# Designing a small binder for a Bacteroidota methyltransferase domain

A phenylalanine, paired with a second one in a surface loop, marks the binding site on this methyltransferase small domain-containing protein from Bacteroidota. The binder is an 85-residue miniprotein with four helices. All structures and effects described here come from computation, not from experiment.

Target sequence: MGTSGNRKMVFKRFTVFDEKCAMKIGTDGVTLGAWASSSFPANKIADIGSGSGVVALMLAQRFPNSSITAIELEPLAAEQSRENFISSPFSSRLKCVEMSFQEWADIQTNDSVLDLVVSNPPFFHGKPKSPFHARNLARHDDFLNIDDLFNGAKKVLIEGGVFALVWPLEREEDLMRSAEANDFSITKRCEIRPRPDRPAVRFLVEFKKVSSINENSEKTERSVITLETGEGGGRNFTKEYSQLMSDFFLNK

Starting binder: MSEEMKEILSKMSDMPRYGSAGSLLVEITLLVEKRKPKTREEYREVLKEYFKEVQDIELDEEKAKEAAELFLRFLKEYYGEVEVE

A model of the two together, with the target as the first chain:
Amino acid sequence: MGTSGNRKMVFKRFTVFDEKCAMKIGTDGVTLGAWASSSFPANKIADIGSGSGVVALMLAQRFPNSSITAIELEPLAAEQSRENFISSPFSSRLKCVEMSFQEWADIQTNDSVLDLVVSNPPFFHGKPKSPFHARNLARHDDFLNIDDLFNGAKKVLIEGGVFALVWPLEREEDLMRSAEANDFSITKRCEIRPRPDRPAVRFLVEFKKVSSINENSEKTERSVITLETGEGGGRNFTKEYSQLMSDFFLNK
Amino acid sequence: MSEEMKEILSKMSDMPRYGSAGSLLVEITLLVEKRKPKTREEYREVLKEYFKEVQDIELDEEKAKEAAELFLRFLKEYYGEVEVE
């Protein structure tokens, strides 16, 4: 019996079940959960499209004084995340709201209060652009509605607050254009390379909410993280990835 | 989410070495947009290319056929259409 494809992932301090989630735990989500940072101690955090809640749980471990709102539209995924939160040592600081992020952000009528917003967005927040209608620019929003994500993040983040996400490299220009339009300045960019001999196709990125894009002199921190060495037939994580995941993965 | 989409995602959950079923569907869609396959055989070749280059997985013909048919089901379910001969 192999361990690949089981309906749970066991971490050092908690276990995450994802059987009820259509979208199962993947490497990008857990990598984001370990990687995401903020400019200040993160006290109030939101996880957009939380699925099983794995990213929220990882953030609760990393930021012990935080309260974390997981936002998940799908009823069974929201149920799964609540079960995972209740069984964790962090249950008092985690909650799941069964709502779309846009609706949730719109009803936050108070001043911006979050320090950190994270998302490993399922591109299904809107329809992606059809391959059969690739030249139809009027349907660009159908693929991934990143403008809605940035707009919502802007409403809920404090000035200088951080929005961190995973994004396809091929669509980086769209991301950067939307960030600028919503007063977000990129601060960190980390390509995810599966092996030394394979190109990255996705990257981790952090944006800071700013009052003026033109006055931000902060230099973007650029890096690459390579997941596996490429040696042997099984998964052999690089030292850098093992170190990043050291508080989470059960390996030595 | 429809029962069909849930079945598609469930069947794809263990296919990627990297990422998730969702990121896999996005990445294949991006590659399909570039390669513009028109036949089921061409779709199978796109799936083999994707898994080899992105996932470091060599699909045999049976697995490539299964992956391509599942992806075509995704296209029909998500976009309401698929142009394949």

Each variant is built on the parent sequence, meaning the best design so far, and compared with it. Edited positions always belong to the binder.

## Helix 2 and its surroundings

Problem: Binder E27 forms a salt bridge with target R202, while A21 and S23 only graze the target. What do A21E, S23Y and E27K do together?

Solution: Predicted affinity decreases sharply, and no reliable pose emerges. Lysine would face R202 with a like charge, a plausible cause, though either of the larger neighbours could also interfere.

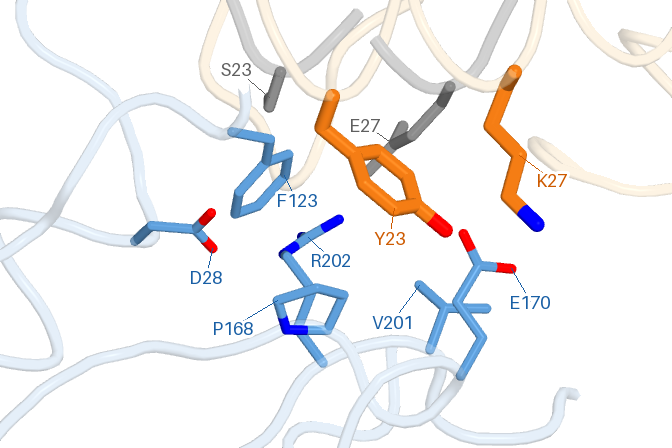
S23Y and E27K near target D28, F123 and R202, with old side chains in gray, new ones in orange and target residues in blue. Only one of the repeated predictions is pictured each time, with dashes for its possible hydrogen bonds; the text goes by what most predictions agree on, which may be fewer bonds.

Problem: Binder V26 rests on target F123, E53 brushes R198, and Y78 lies against F124 and P128. How does a variant with V26Y, E53D and Y78R fare?

Solution: It scores above the parent sequence, and all three edits are carried forward. Y26 reaches target F123, F124, F143 and P168. R78 keeps the old packing and adds hydrogen bonds to the backbone of target G126 and D142, while D53 still only brushes R198. These gains may outweigh a lost salt bridge between binder E33 and target R171, but no single edit can take the credit.

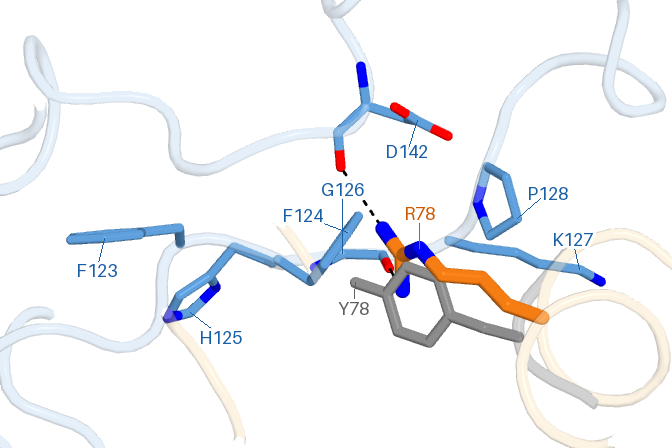
Y78R beside target F124, G126, P128 and D142.

## The loops on either side of the interface

Problem: Binder Y18 packs against target P194, L227 and E228 and hydrogen-bonds to E228. S10 skims target A22 and K24, and E27 pairs with R202. What follows from S10Q, Y18Q and E27I?

Solution: The variant scores far below the parent sequence and cannot be placed with confidence. It gives up both an aromatic ring and a salt bridge, and either loss could be responsible.

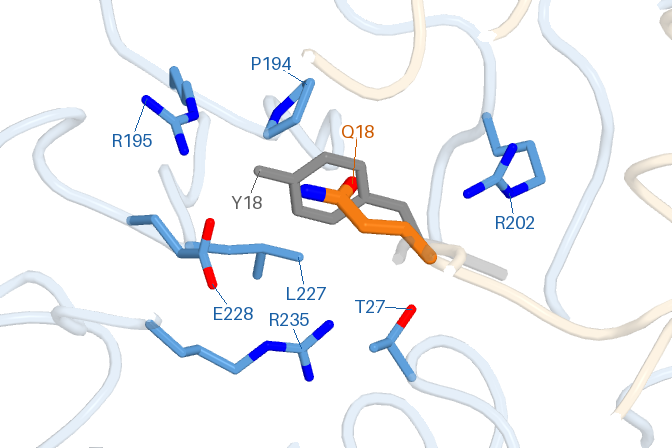
Y18Q overlaid on the parent pose, near target P194, L227 and E228.

Problem: Binder G19 makes backbone hydrogen bonds with target T27, T29 lightly touches the phenylalanines, and F74 rests on target F124. What is the effect of G19R, T29F and F74Y?

Solution: The combination is expected to hurt badly, and the pose becomes uncertain. Glycine lets a backbone approach closely, so arginine may crowd target T27, although the other edits add bulk too.

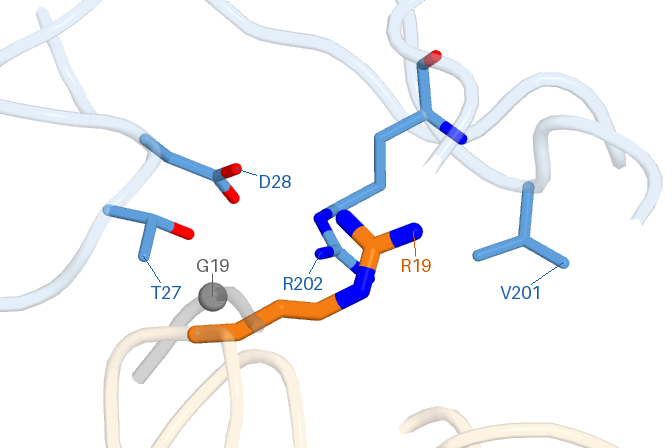
G19R overlaid on the parent pose, near target T27, D28 and R202.

Problem: Binder S10 and L25 have only glancing contacts, L25 with target F124, while Y79 sits on target P128 and F132. Where do S10N, L25R and Y79L lead?

Solution: Predicted affinity decreases steeply, with no dependable pose. A new charge beside the hydrophobic patch or the loss of the ring at 79 might explain it.

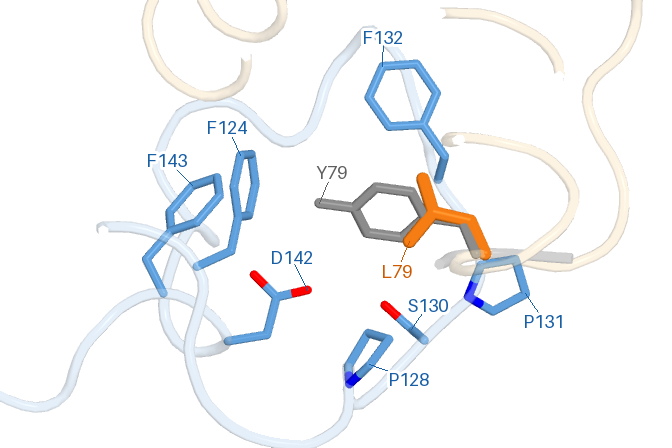
Y79L overlaid on the parent pose, near target P128, P131 and F132.

## The rim of the site

Problem: Binder L9 packs against target A22 and M23, K36 lies on R135, and K52 just reaches R198. What happens with L9F, K36H and K52E?

Solution: The variant scores level with the parent sequence and is not kept. Each new residue has the same partners as the old one, which suggests tolerant positions.

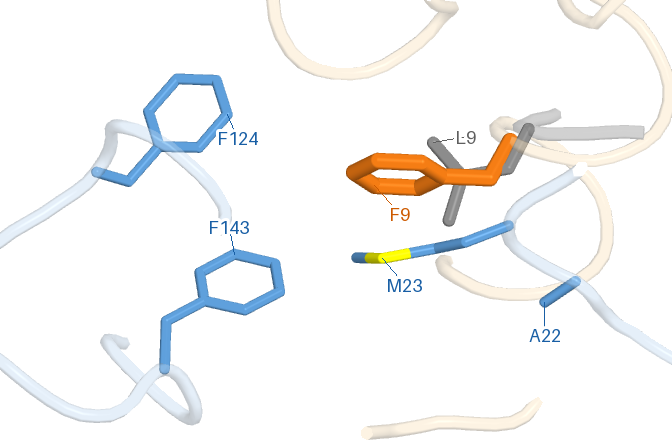
L9F beside target A22 and M23.

Problem: Binder E33 leans on target F132, V54 grazes P194 and V201, and D56 forms salt bridges with R195 and R198. How do E33G, V54Y and D56N change things?

Solution: Predicted affinity increases, and this variant becomes the parent sequence. G33 and Y54 touch the target only lightly, and N56 still packs on R195 without the salt bridges. Binder D53 gains a backbone hydrogen bond to target R195, and V82 meets F132, but other contacts are lost. The contacts do not clearly explain the gain.

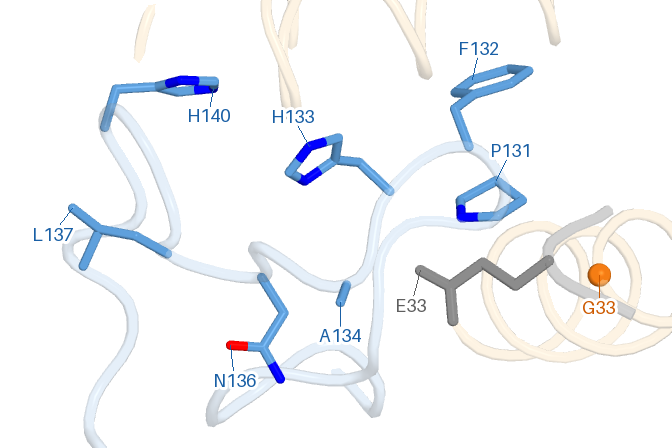
E33G near target P131, F132 and A134.

## The aromatic patch and the charges beside it

Problem: Binder Y26 packs against target F123 and P168 and hydrogen-bonds to E170. What does Y26A do alone?

Solution: Predicted affinity decreases greatly. Alanine retains only the contact with F123. This isolated edit suggests that the position needs tyrosine's reach across the patch, and perhaps its hydroxyl.

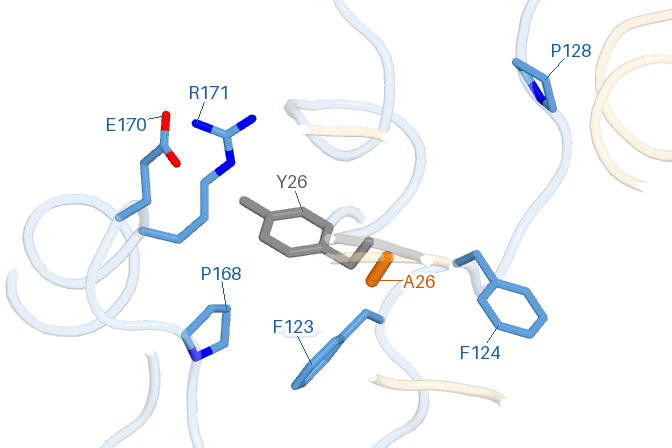
Y26A among target F123, F124, P168 and E170.

Problem: Binder G22 skims target M23 and F124, L30 rests on E170, and D53 makes backbone hydrogen bonds with R195 and R198. How do G22D, L30I and D53E compare?

Solution: The variant scores about the same, so the parent sequence stays. D22 packs on target M23, P122 and F124 and hydrogen-bonds to the F123 backbone. E53 adds a salt bridge to R198, and I30 still meets E170. The cost of shedding water from D22 may offset the extra contacts.

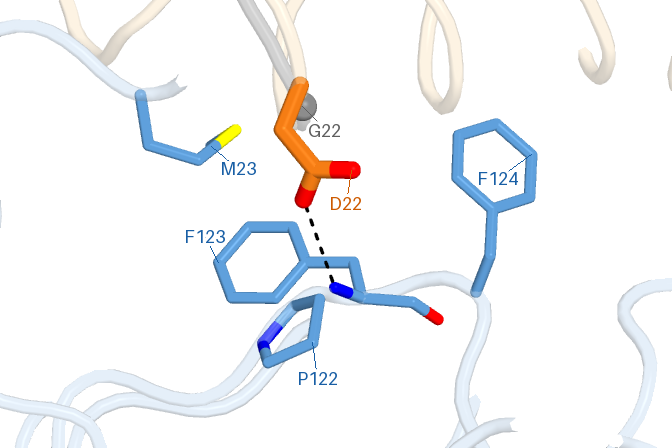
G22D beside target M23, P122, F123 and F124.

Problem: Binder Y18 hydrogen-bonds to target E228 while packing on P194 and L227. L30 touches target E170, and Y79 covers S130 and P131. What comes of Y18F, L30F and Y79R?

Solution: These edits are expected to hurt severely, and no trustworthy pose is found. Phenylalanine cannot make the hydrogen bond to E228, but the changes at 30 and 79 could matter as much.

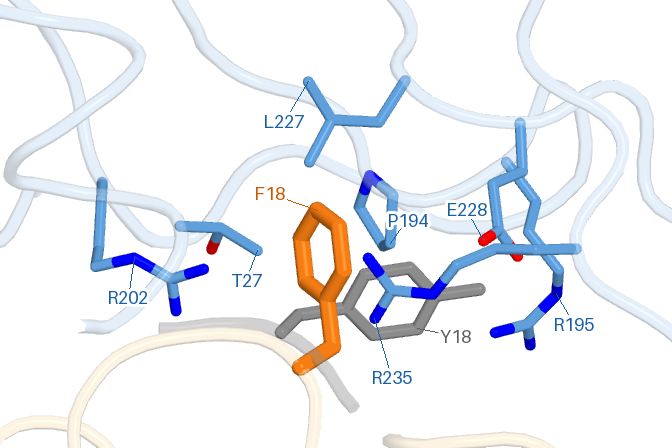
Y18F overlaid on the parent pose, near target P194, L227 and E228.

Problem: Binder R17 makes a backbone hydrogen bond with target R235 despite their like charges. Y18 bonds to target E228, and Y26 to E170. What about R17E, Y18F and Y26W?

Solution: The variant falls far below the parent sequence, and its placement is unreliable. Removing the like charge does not make up for whatever is lost. Both tyrosine hydroxyls disappear, and tryptophan may be too wide.

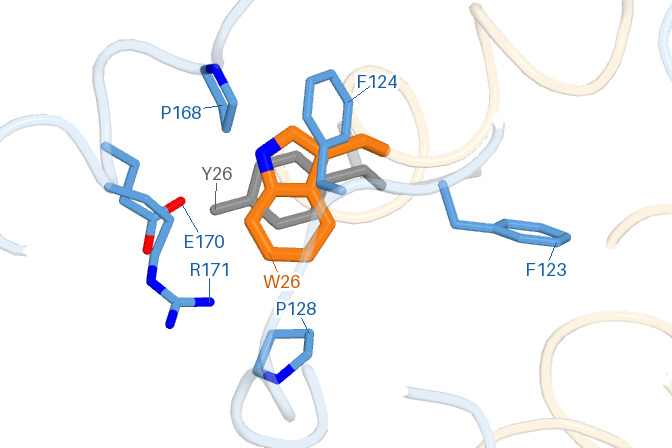
Y26W among target F123, F124, P168 and E170.

Problem: Binder M5 has no stable target contact, Y26 spans target F123, P168 and E170, and Y79 lies on S130 and P131. What do M5S, Y26Q and Y79Q bring?

Solution: Predicted affinity decreases. Q26 touches target F124 and P168 but loses F123 and the E170 bond, while Q79 shifts to P128 and S5 stays out of contact. Flexible amides probably cover these surfaces less well than rings.

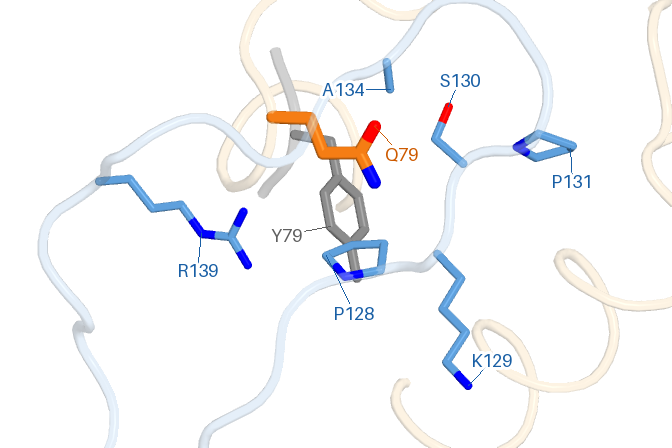
Y79Q near target P128, S130 and P131.

Problem: Binder E27 holds a salt bridge with target R202. What does shortening it, with E27D, do?

Solution: This edit is expected to help, and it enters the parent sequence. The salt bridge remains, while binder Y26 gains target F143, T29 gains L137 and K36 gains A134. The shorter acid may let helix 2 settle closer.

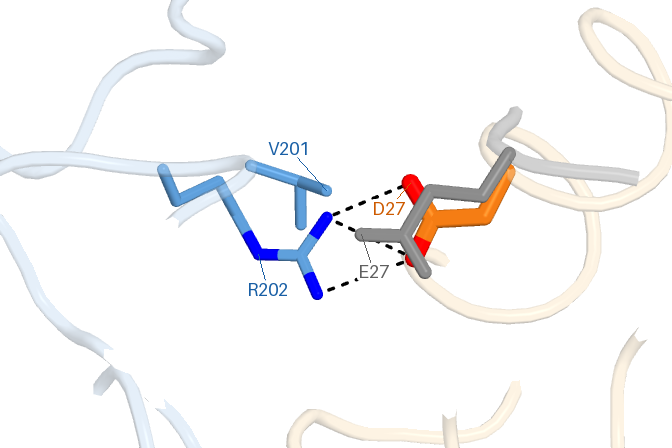
E27D beside target V201 and R202.

## The flanking helices and loops

Problem: Binder G19 bonds to target T27 through its backbone, and D53 pairs with R198. R78 packs on target F124 and P128 and bonds to the G126 and D142 backbone. What results from G19N, D53Y and R78T?

Solution: The variant scores far below the parent sequence, and the binder shifts. N19 loses the backbone-to-backbone bond, Y53 trades the salt bridge for packing on R198 and P199, and T78 reaches only K127. Binder Y26 slips off target F123 and F124. Several anchors seem to loosen at once.

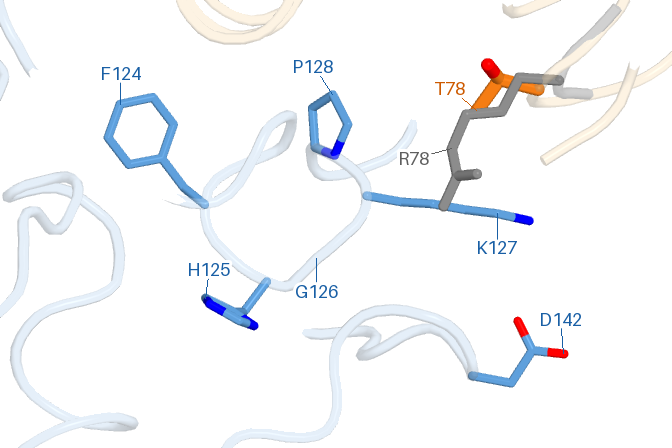
R78T near target F124, G126, K127 and D142.

Problem: Binder Y79 contacts target P128, F132, L137 and D142. What does Y79F change?

Solution: Predicted affinity holds steady, and the edit is not adopted. F79 packs on target S130 and P131 instead, suggesting that the hydroxyl is dispensable.

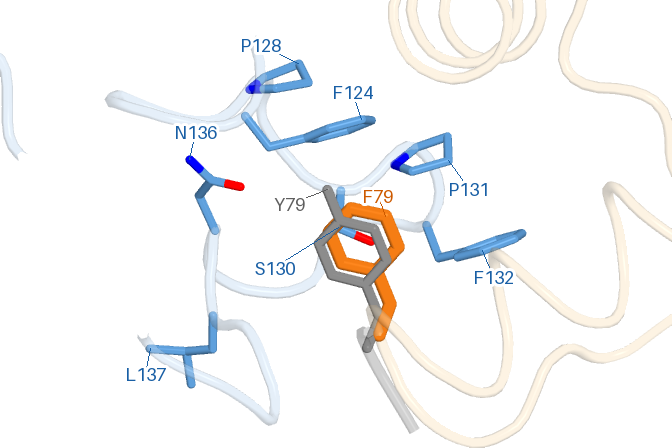
Y79F near target P128, S130, P131 and F132.

Problem: Binder L9 sits against target A22 and M23. How does L9H fare?

Solution: It scores on a par with the parent sequence, which is retained. Histidine keeps M23 and loses A22, so that contact probably contributes little.

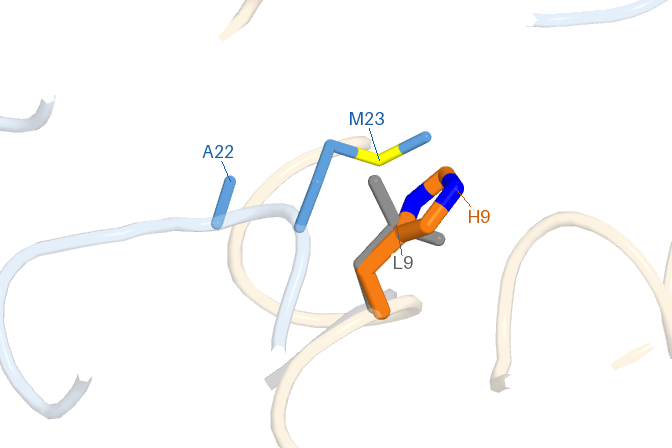
L9H beside target A22 and M23.

## The whole interface

The best design carries V26Y, E27D, E33G, E53D, V54Y, D56N and Y78R. It scores far above the starting binder, with a confidently predicted interface.

Final binder: MSEEMKEILSKMSDMPRYGSAGSLLYDITLLVGKRKPKTREEYREVLKEYFKDYQNIELDEEKAKEAAELFLRFLKERYGEVEVE

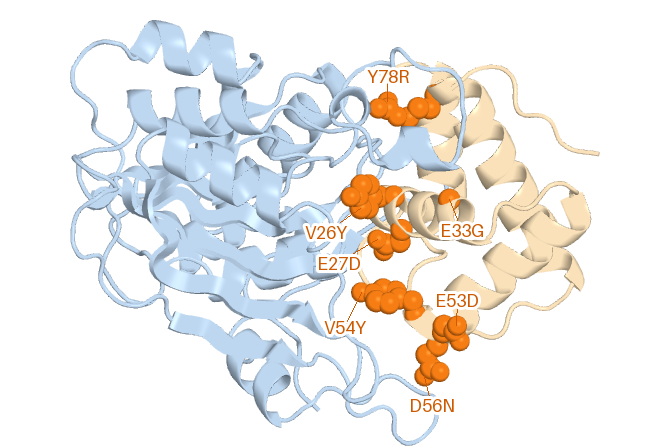
The final complex, with the target in pale blue, the binder in pale orange and side chains that differ from the start as orange spheres.

The predictions most clearly favor tyrosine at binder position 26, across target F123, F124 and P168, and a short acid at 27, facing target R202. With less certainty, because these were edited only in combination, they favor Y18 against target P194, L227 and E228, glycine at 19 beside target T27, and R78 reaching the backbone of target G126 and D142. Tyrosine and phenylalanine serve equally at binder position 79, and position 9 accepts varied side chains.

The same predictions argue against shrinking Y26 and, more tentatively, against removing the negative charge at 27, adding a side chain at 19 or giving up the ring at 79. Extra contacts or salt bridges at the rim do not by themselves promise a higher predicted affinity.